# Side-chain changes in a minibinder designed against an SRPBCC family protein

The target was an SRPBCC family protein from Actinomycetota.

Target sequence: MSRITVSIELNASPARVWEIVEPVERHIDWMADAVAIRFHSDQTRGVGTSFDCDTKVGPIKLTDKMEITHWIPGEAMGVKHSGIVTGTGVFTLSPLDSGNRTQFTWSEKLTFPWWLGGPIGEVIGGGIVLKAIWRRNLKKLKALVEAAPK

Starting sequence of the 66-residue minibinder: PPTLYEILEPNGLDESWMERNLADVIEDLKDDEDELKTFKSAVEKMSLDQRMAAAFLYAMFSGKAQ

Predicted complex (target, then binder):
């Protein structure tokens, strides 16, 4: 099981950041691995929200099943997912500068199938690769947050 | 049982594709000197299948379709 935690400081309040990240369907704008999101019902917000998330690797199409497990407006959103890689993820919004800025923290716990490198691959390849990807995702989020009208 | 390379190569995910994705990881890490050194050292010790696994992982999570 791999665990990663990455953070970035955003020049917006937690409430403002929440407005930008709350629409689950818009996560594809800053999470690079999502190609399409399809909700399983009319529920699109809150704990128990369930959806498929598509991705591609070359001609290979993959679909993860996702469920929201934590939903605390202005503070946190958590998800569990299953597919080729299974795990949980959570982001938190912590106030900085008397609430004028936010520390956005992304944490994941992932279990990789044996054919993605096993224990050695998880420590050496998966952890470093995941950190690189999340650094880029958080920079995209920062750009979206800081470009949005206040 | 087939190796990871033997599974992926007929789908166009060959050694050239692998090298491109590993190069993209290096580019993403260029500003993180310690992580870059660790990644390069790890890759030098990896088998072909391990390098293919790392490239596949990167492509899967980065949204690259090539």

All structures and effects on binding described here were computed rather than measured.

## Helix 4 and the hydrophobic surface

The first variant carried F56L, in helix 4 of the binder, where Phe56 lay against the target's Val57, Trp115 and Leu116. With this mutation introduced, binding was predicted to stay about the same. Leucine kept only the packing with Leu116, and the binder's Trp17 lost its contact with target Val57. The aromatic ring therefore seemed dispensable, at least with another hydrophobic side chain in its place. The starting design remained the baseline, the best design so far and the one on which the next mutation was made.

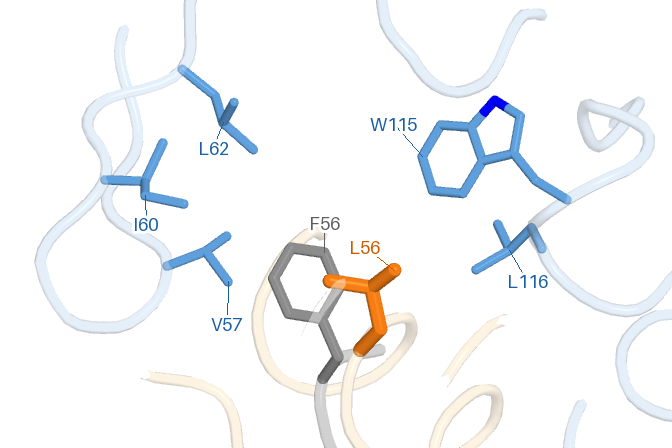
F56L, with the old side chain in gray, the new one in orange, and target Val57, Ile60, Leu62, Trp115 and Leu116 in blue. Only one of the repeated predictions is pictured each time, with dashes for its possible hydrogen bonds; some don't hold up in repeat predictions, and the text doesn't count them.

One position along, L57W enlarged a binder side chain that rested on the target's Phe112. By the prediction, the variant probably bound just as tightly as the baseline. Tryptophan retained Phe112 and also reached target Leu116, which suggested that there was room for a large ring but little to gain from filling it. Leucine was kept.

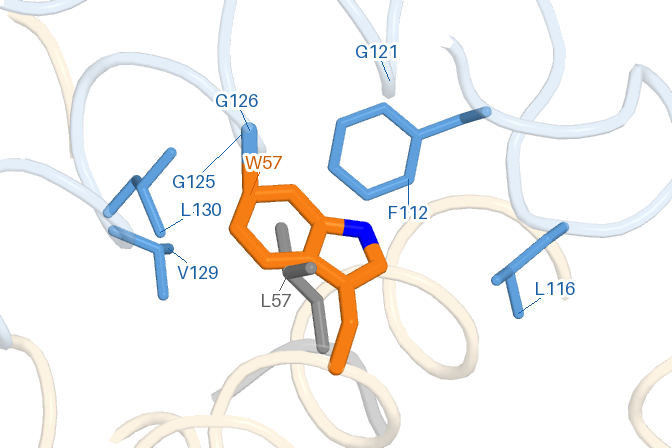
L57W among target Phe112, Leu116, Gly125, Val129 and Leu130.

## The loops and the C-terminal end

D32H altered the loop between binder helices 2 and 3, where Asp32 formed a salt bridge with the target's Arg135. The model suggested that the mutation left affinity far higher than before. Histidine packed against the same arginine, and new contacts appeared elsewhere: binder Asn11 with target Pro59, binder Ala42 with target Val123, and binder Ala53 with target Trp115.

An imidazole ring can lie against the flat end of an arginine while remaining polar. The mutation also removed a charge from a run of acidic binder residues, perhaps easing repulsion within the loop. Either effect could have outweighed the lost salt bridge. D32H was carried into the baseline.

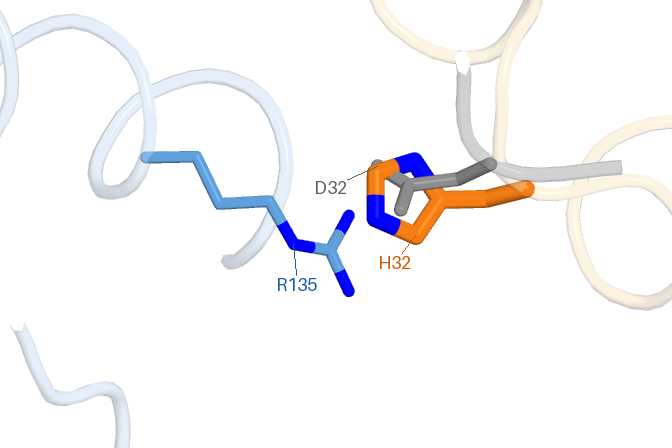
D32H beside target Arg135.

In the loop before binder helix 2, L13H replaced a leucine that only grazed the target's Val57, Gly58 and Ile60. The mutation was expected to weaken the complex. Histidine settled against target Gly58, but packing was lost between binder Asn11 and target Ile60, binder Lys45 and target Pro119, and binder Ala53 and target Trp115. Leucine's nonpolar bulk may have helped to position this part of the binder, despite its slight direct contact. The variant was set aside.

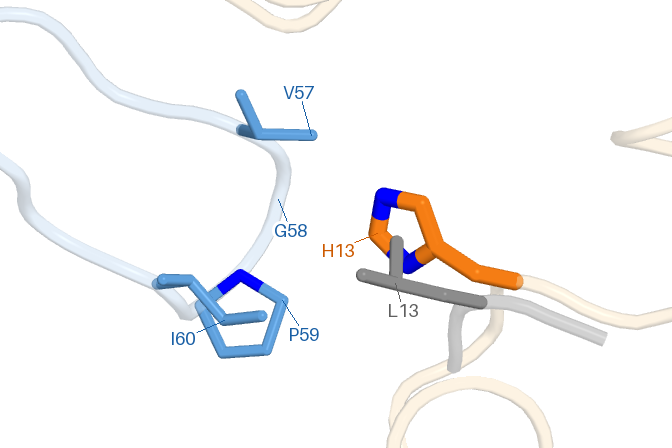
L13H near the target segment from Val57 to Ile60.

S62Q lengthened the binder side chain at the end of helix 4, where serine made glancing contact with the target's Ala32, Asp33, Ile133 and Arg136. Predicted binding was worse than that of the baseline. Glutamine packed against Ile133 and Arg136 and formed a hydrogen bond to the latter. Packing shifted elsewhere too: among other changes, binder Phe39 moved from target Val123 to Ile128, and binder Ala42 lost Val123. The longer side chain may have changed how the binder was seated, at a cost the hydrogen bond did not repay. Serine was retained.

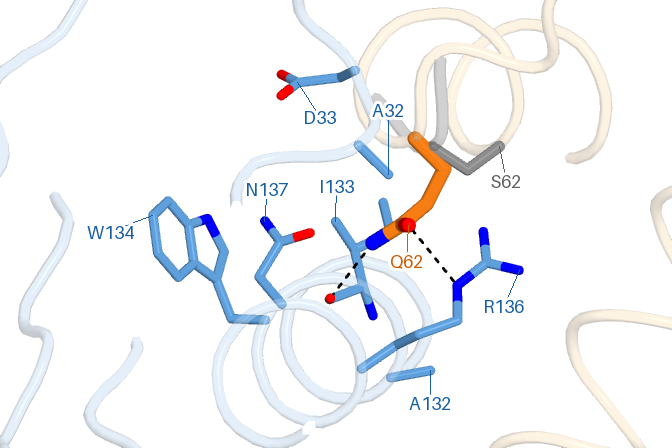
S62Q with target Ala32, Asp33, Ile133 and Arg136.

Q66S shortened the binder's last residue, which just brushed the target's Gly58. Given this mutation, the variant was expected to equal the baseline in binding. Serine brushed Gly58 in the same way, while binder Lys45 and Met46 lost contact with target Pro119. So loosely engaged a terminus probably contributed little with either side chain, and the baseline was unchanged.

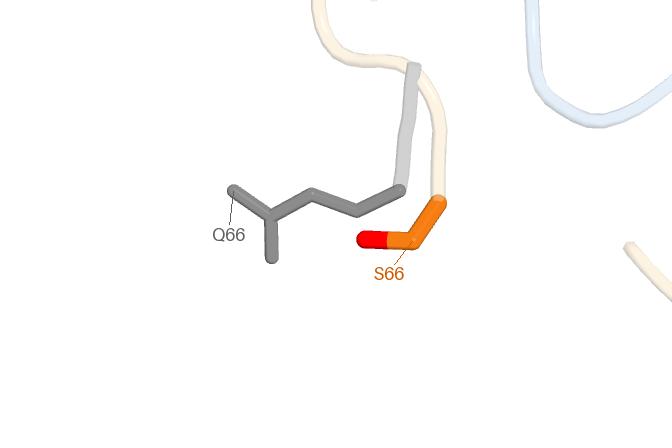
Q66S, with no target residue close enough to be drawn.

The adjacent mutation, A65N, replaced a binder alanine in faint contact with the target's Lys56 and Gly58. With asparagine introduced, binding was predicted to improve. The new residue had no steady contact with the target, yet binder Met46, Phe56 and Phe61 gained packing with target Ile124, Leu116 and Asp33, respectively. Binder Phe39 and Ala42 left target Val123, and binder Lys45 left target Pro119. The local contacts did not explain the gain, although an altered conformation of the tail was one possibility. A65N joined D32H in the baseline.

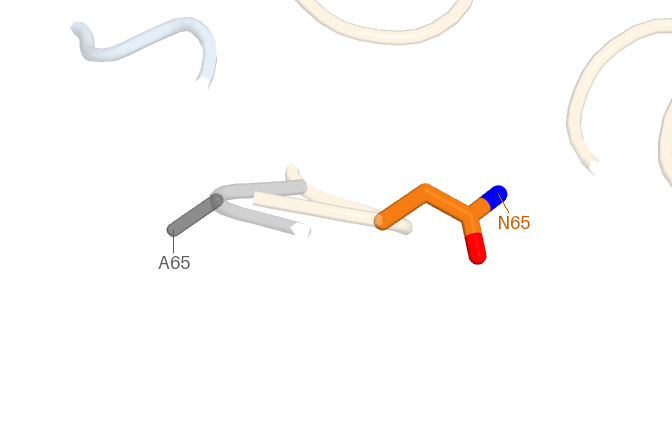
A65N, with the old binder laid onto the new pose and no target residue near enough to be drawn.

S62I placed a branched hydrocarbon at the end of binder helix 4, where Ser62 now packed against the target's Ile133. The prediction was that the variant probably bound less tightly. Isoleucine touched the same Ile133, and binder Gly63 gained a backbone hydrogen bond with target Ala32. Since a polar and a nonpolar replacement had both fared worse than serine, size seemed a likelier problem than polarity. The mutation was not kept.

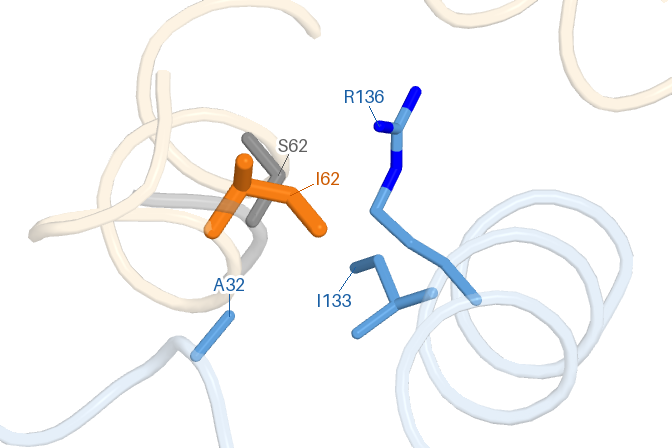
S62I next to target Ala32, Ile133 and Arg136.

G63K added a long, charged side chain just beyond binder helix 4, where glycine had scarcely touched the target's Ala32. The model suggested that this left affinity far lower than before. Lysine packed against Ala32 and formed a hydrogen bond to the backbone of target Ile28. However, the backbone hydrogen bond between binder Phe61 and target Asp33 disappeared, as did the packing of binder Ser62 on target Ile133. Glycine often ends a helix with backbone angles that other residues adopt poorly, so its replacement may have distorted this segment. Glycine stayed.

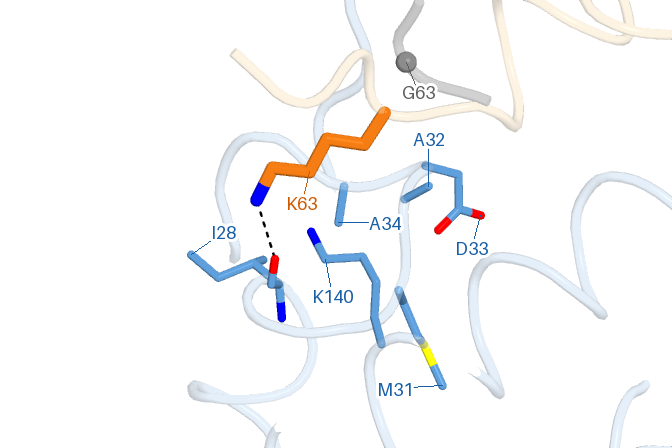
G63K among target Ile28, Met31, Ala32, Asp33 and Lys140.

## The edge facing the target's arginines

In binder helix 2, D28V replaced an aspartate that formed a salt bridge with the target's Arg136. The mutation was expected to weaken the complex. Valine packed against target Ala132 and Arg136 but could not pair with the arginine's charge. Elsewhere the binder gained contacts with target Val123 and Pro119, while its Met46, Phe56 and Phe61 gave up the packing that had arrived with A65N. Nonpolar contact appeared to be a poor substitute for the ion pair, and the variant was dropped.

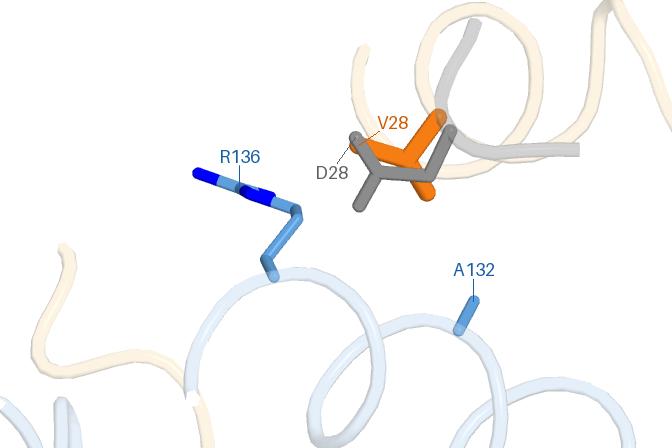
D28V beside target Ala132 and Arg136.

D28Q exchanged the same salt-bridging aspartate for a longer, neutral amide. Computed binding was far worse than that of the baseline. Glutamine lay against target Ala132 and Arg136 and formed a hydrogen bond to target Lys139, while binder Asp24 took up a salt bridge with Arg136. Despite this and other gains, binder Phe56, Phe61 and Ser62 lost their packing with target Leu116, Leu130 and Ile133, respectively. Pairing the arginine from a different turn of the helix apparently did not preserve the original fit. Aspartate was retained.

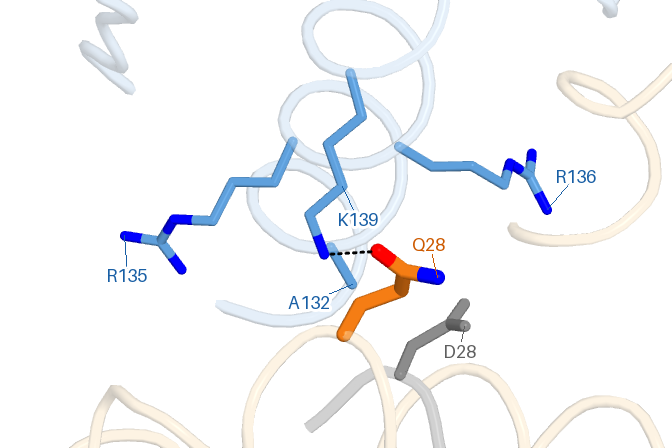
D28Q with target Ala132, Arg135, Arg136 and Lys139.

D28P put proline in place of the binder aspartate paired with target Arg136. Given this mutation, the variant was expected to fall far short of the baseline. Proline touched target Ala132 and Arg136, but the salt bridge was gone, and binder Phe61 lost both its packing and its backbone hydrogen bond with target Asp33. Proline lacks the amide hydrogen needed within a helix, so strain in helix 2 probably added to the loss of charge. The baseline stood.

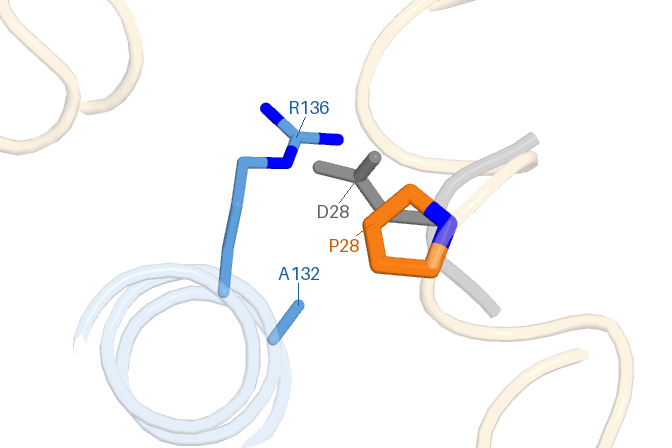
D28P facing target Ala132 and Arg136.

In the following binder loop, H32F changed the ring that lay against the target's Arg135. With phenylalanine introduced, binding was predicted to weaken. The new ring still packed against Arg135, but binder Glu35 lost its salt bridge to that residue, and binder Met46 left target Ile124. New packing of binder Leu57 on target Leu116 and binder Ala59 on target Val57 did not compensate. A ring alone thus seemed insufficient, and histidine's polarity or smaller size may have better suited these charged surroundings. Histidine was kept.

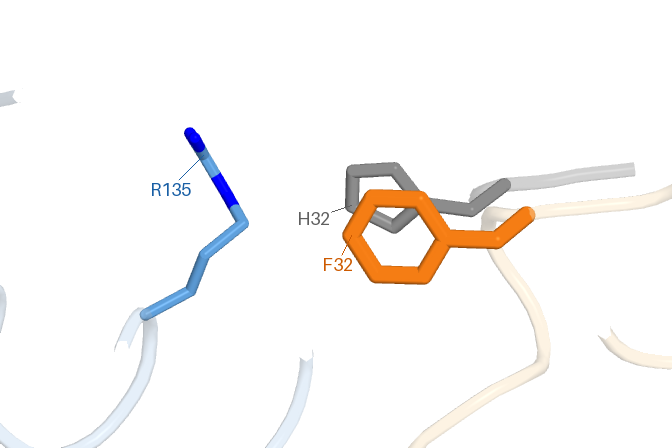
H32F beside target Arg135.

## The early part of helix 4

A54I enlarged a binder alanine in helix 4 that had no steady contact with the target. According to the model, the variant probably bound more tightly. Isoleucine reached the target's Ile124, while binder Gln50 lost contact with target Ile120. The likely reason was that the larger hydrocarbon filled space beside a nonpolar target helix that alanine's methyl group could not span. A54I was carried forward with D32H and A65N.

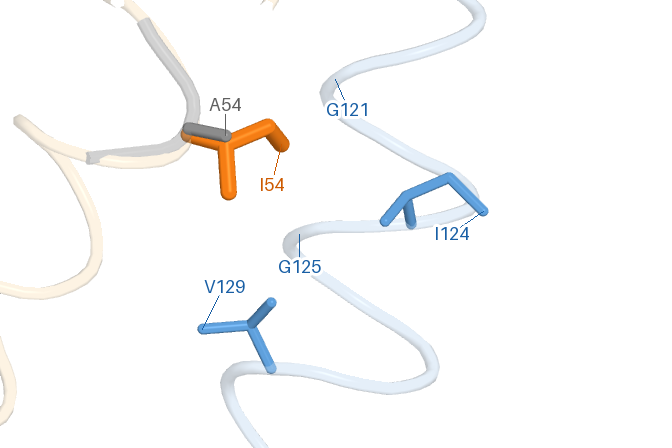
A54I against target Gly121, Ile124, Gly125 and Val129.

Next to it, A53G removed the binder methyl group that rested on the target's Leu116. The model suggested that affinity stayed about where it was. Glycine only skimmed target Trp115 and Leu116. Binder Leu57 and Met60 gained packing with target Leu130 and Ile84, respectively, and binder Gln66 left target Lys56. The methyl contact may have been minor, or offset by these adjustments. Alanine remained in the baseline.

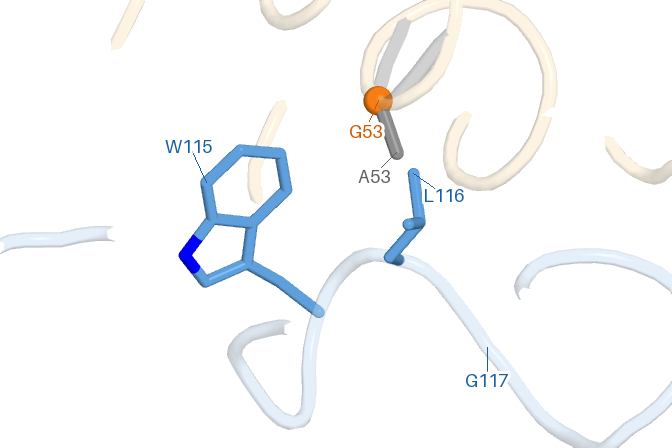
A53G near target Trp115, Leu116 and Gly117.

## Helix 2 and the region around target Val57

D28S put a small, neutral hydroxyl side chain in place of the binder aspartate that paired with target Arg136. The mutation was expected to weaken the complex. Serine hardly reached target Ala132, and the neighbouring binder Leu29 lost its packing there. The binder gained contacts with target Ile128 and Ala32, but these did not make up the difference. Valine, glutamine, proline and serine differ widely in shape and polarity, so the missing negative charge was the simplest explanation common to all. The variant was set aside.

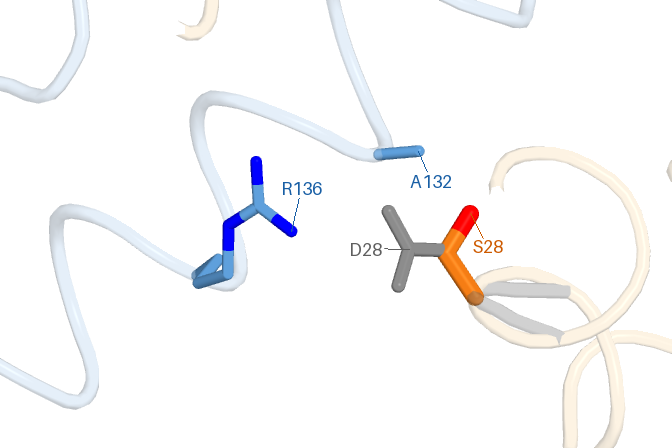
D28S opposite target Ala132 and Arg136.

L13A trimmed the binder loop leucine that lightly touched the target from Val57 to Ile60. Modelled binding was worse than that of the baseline. Alanine made no steady target contact, and no other contacts changed. Together with L13H, this suggested that the position needed a sizeable nonpolar side chain, either for those light contacts or to support the binder's own loop. Leucine was retained.

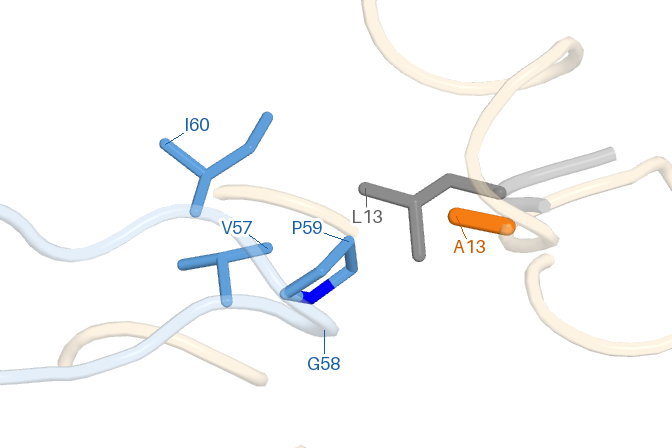
L13A near target Val57, Gly58, Pro59 and Ile60.

I26E introduced a charge into binder helix 2, at an isoleucine with no lasting target contact. Given this mutation, the variant was expected to match the baseline in binding. Glutamate also stayed clear of the target, and the only added packing was between binder Leu57 and target Leu130. The position apparently lay outside the interface, where even a large chemical change mattered little. The mutation was not carried forward.

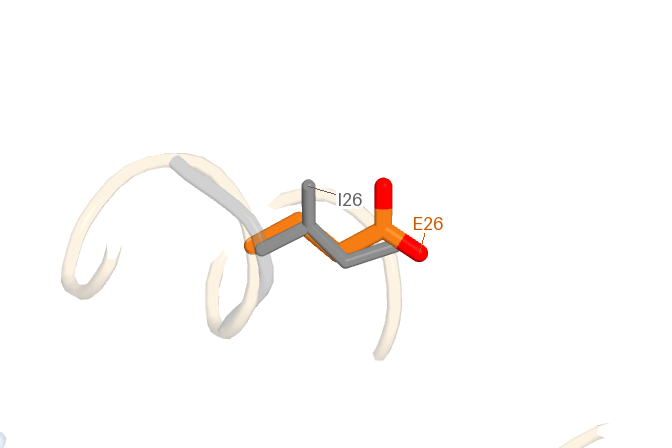
I26E, with no target residue near enough to appear.

A59V enlarged a binder alanine in helix 4 that lay against the target's Val57. With valine introduced, binding was predicted to stay about the same. Valine kept that contact, and binder Leu13, Glu35 and Phe61 gained packing with target Val57, Ile128 and Phe112, respectively. The site seemed to accept either small hydrophobic residue, and the extra contacts brought no clear benefit. The baseline was unchanged.

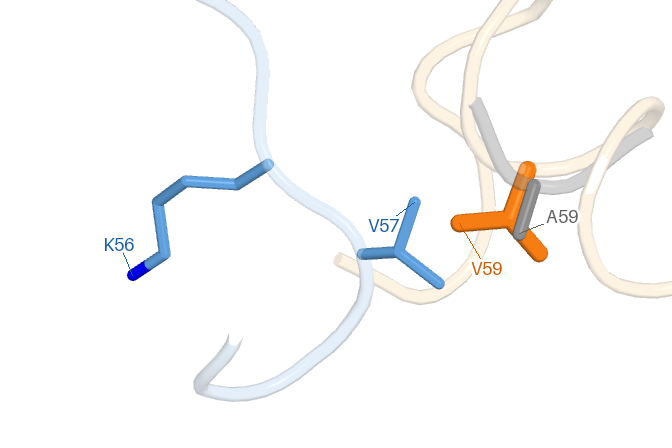
A59V beside target Lys56 and Val57.

## The interface as a whole

The best design of the series carried D32H, A54I and A65N. It was predicted to bind far better than the starting design, and its interface was modelled with confidence.

Final sequence: PPTLYEILEPNGLDESWMERNLADVIEDLKDHEDELKTFKSAVEKMSLDQRMAIAFLYAMFSGKNQ

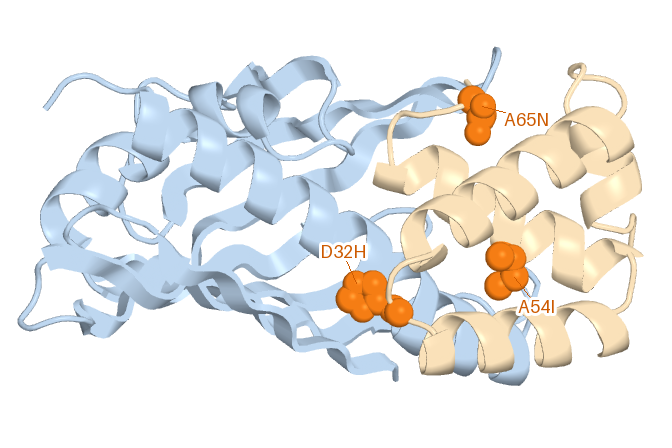
The final complex, with the target in pale blue, the binder in pale orange, and the side chains introduced by D32H, A54I and A65N as orange spheres.

The predictions favored a hydrophobic centre built around binder helix 4. There, the binder's Ile54, Leu57, Tyr58 and Phe61 covered the target's Phe112 and its helical surface from Ile124 to Ile133, supported by binder Val25, Leu29, Phe39, Ala42 and Met46. Binder Phe56, Ala59 and Met60 gathered around target Val57, and binder Phe61 made a backbone hydrogen bond with target Asp33. Added nonpolar bulk was favored at binder position 54, where it created a contact that alanine lacked. Enlarging positions 57 or 59, or trimming 53 or 56, made little predicted difference.

At the charged edge, the predictions favored a different partner for each target arginine: binder Asp28 for Arg136, and the polar ring of binder His32, alongside Glu35, for Arg135. They also favored leucine at binder position 13, a small serine at 62, glycine at 63 and asparagine over alanine at 65. The changes to avoid were removing the charge at 28, especially with glutamine or proline, using aspartate or phenylalanine at 32, making 13 small or polar, and enlarging 62 or, above all, 63.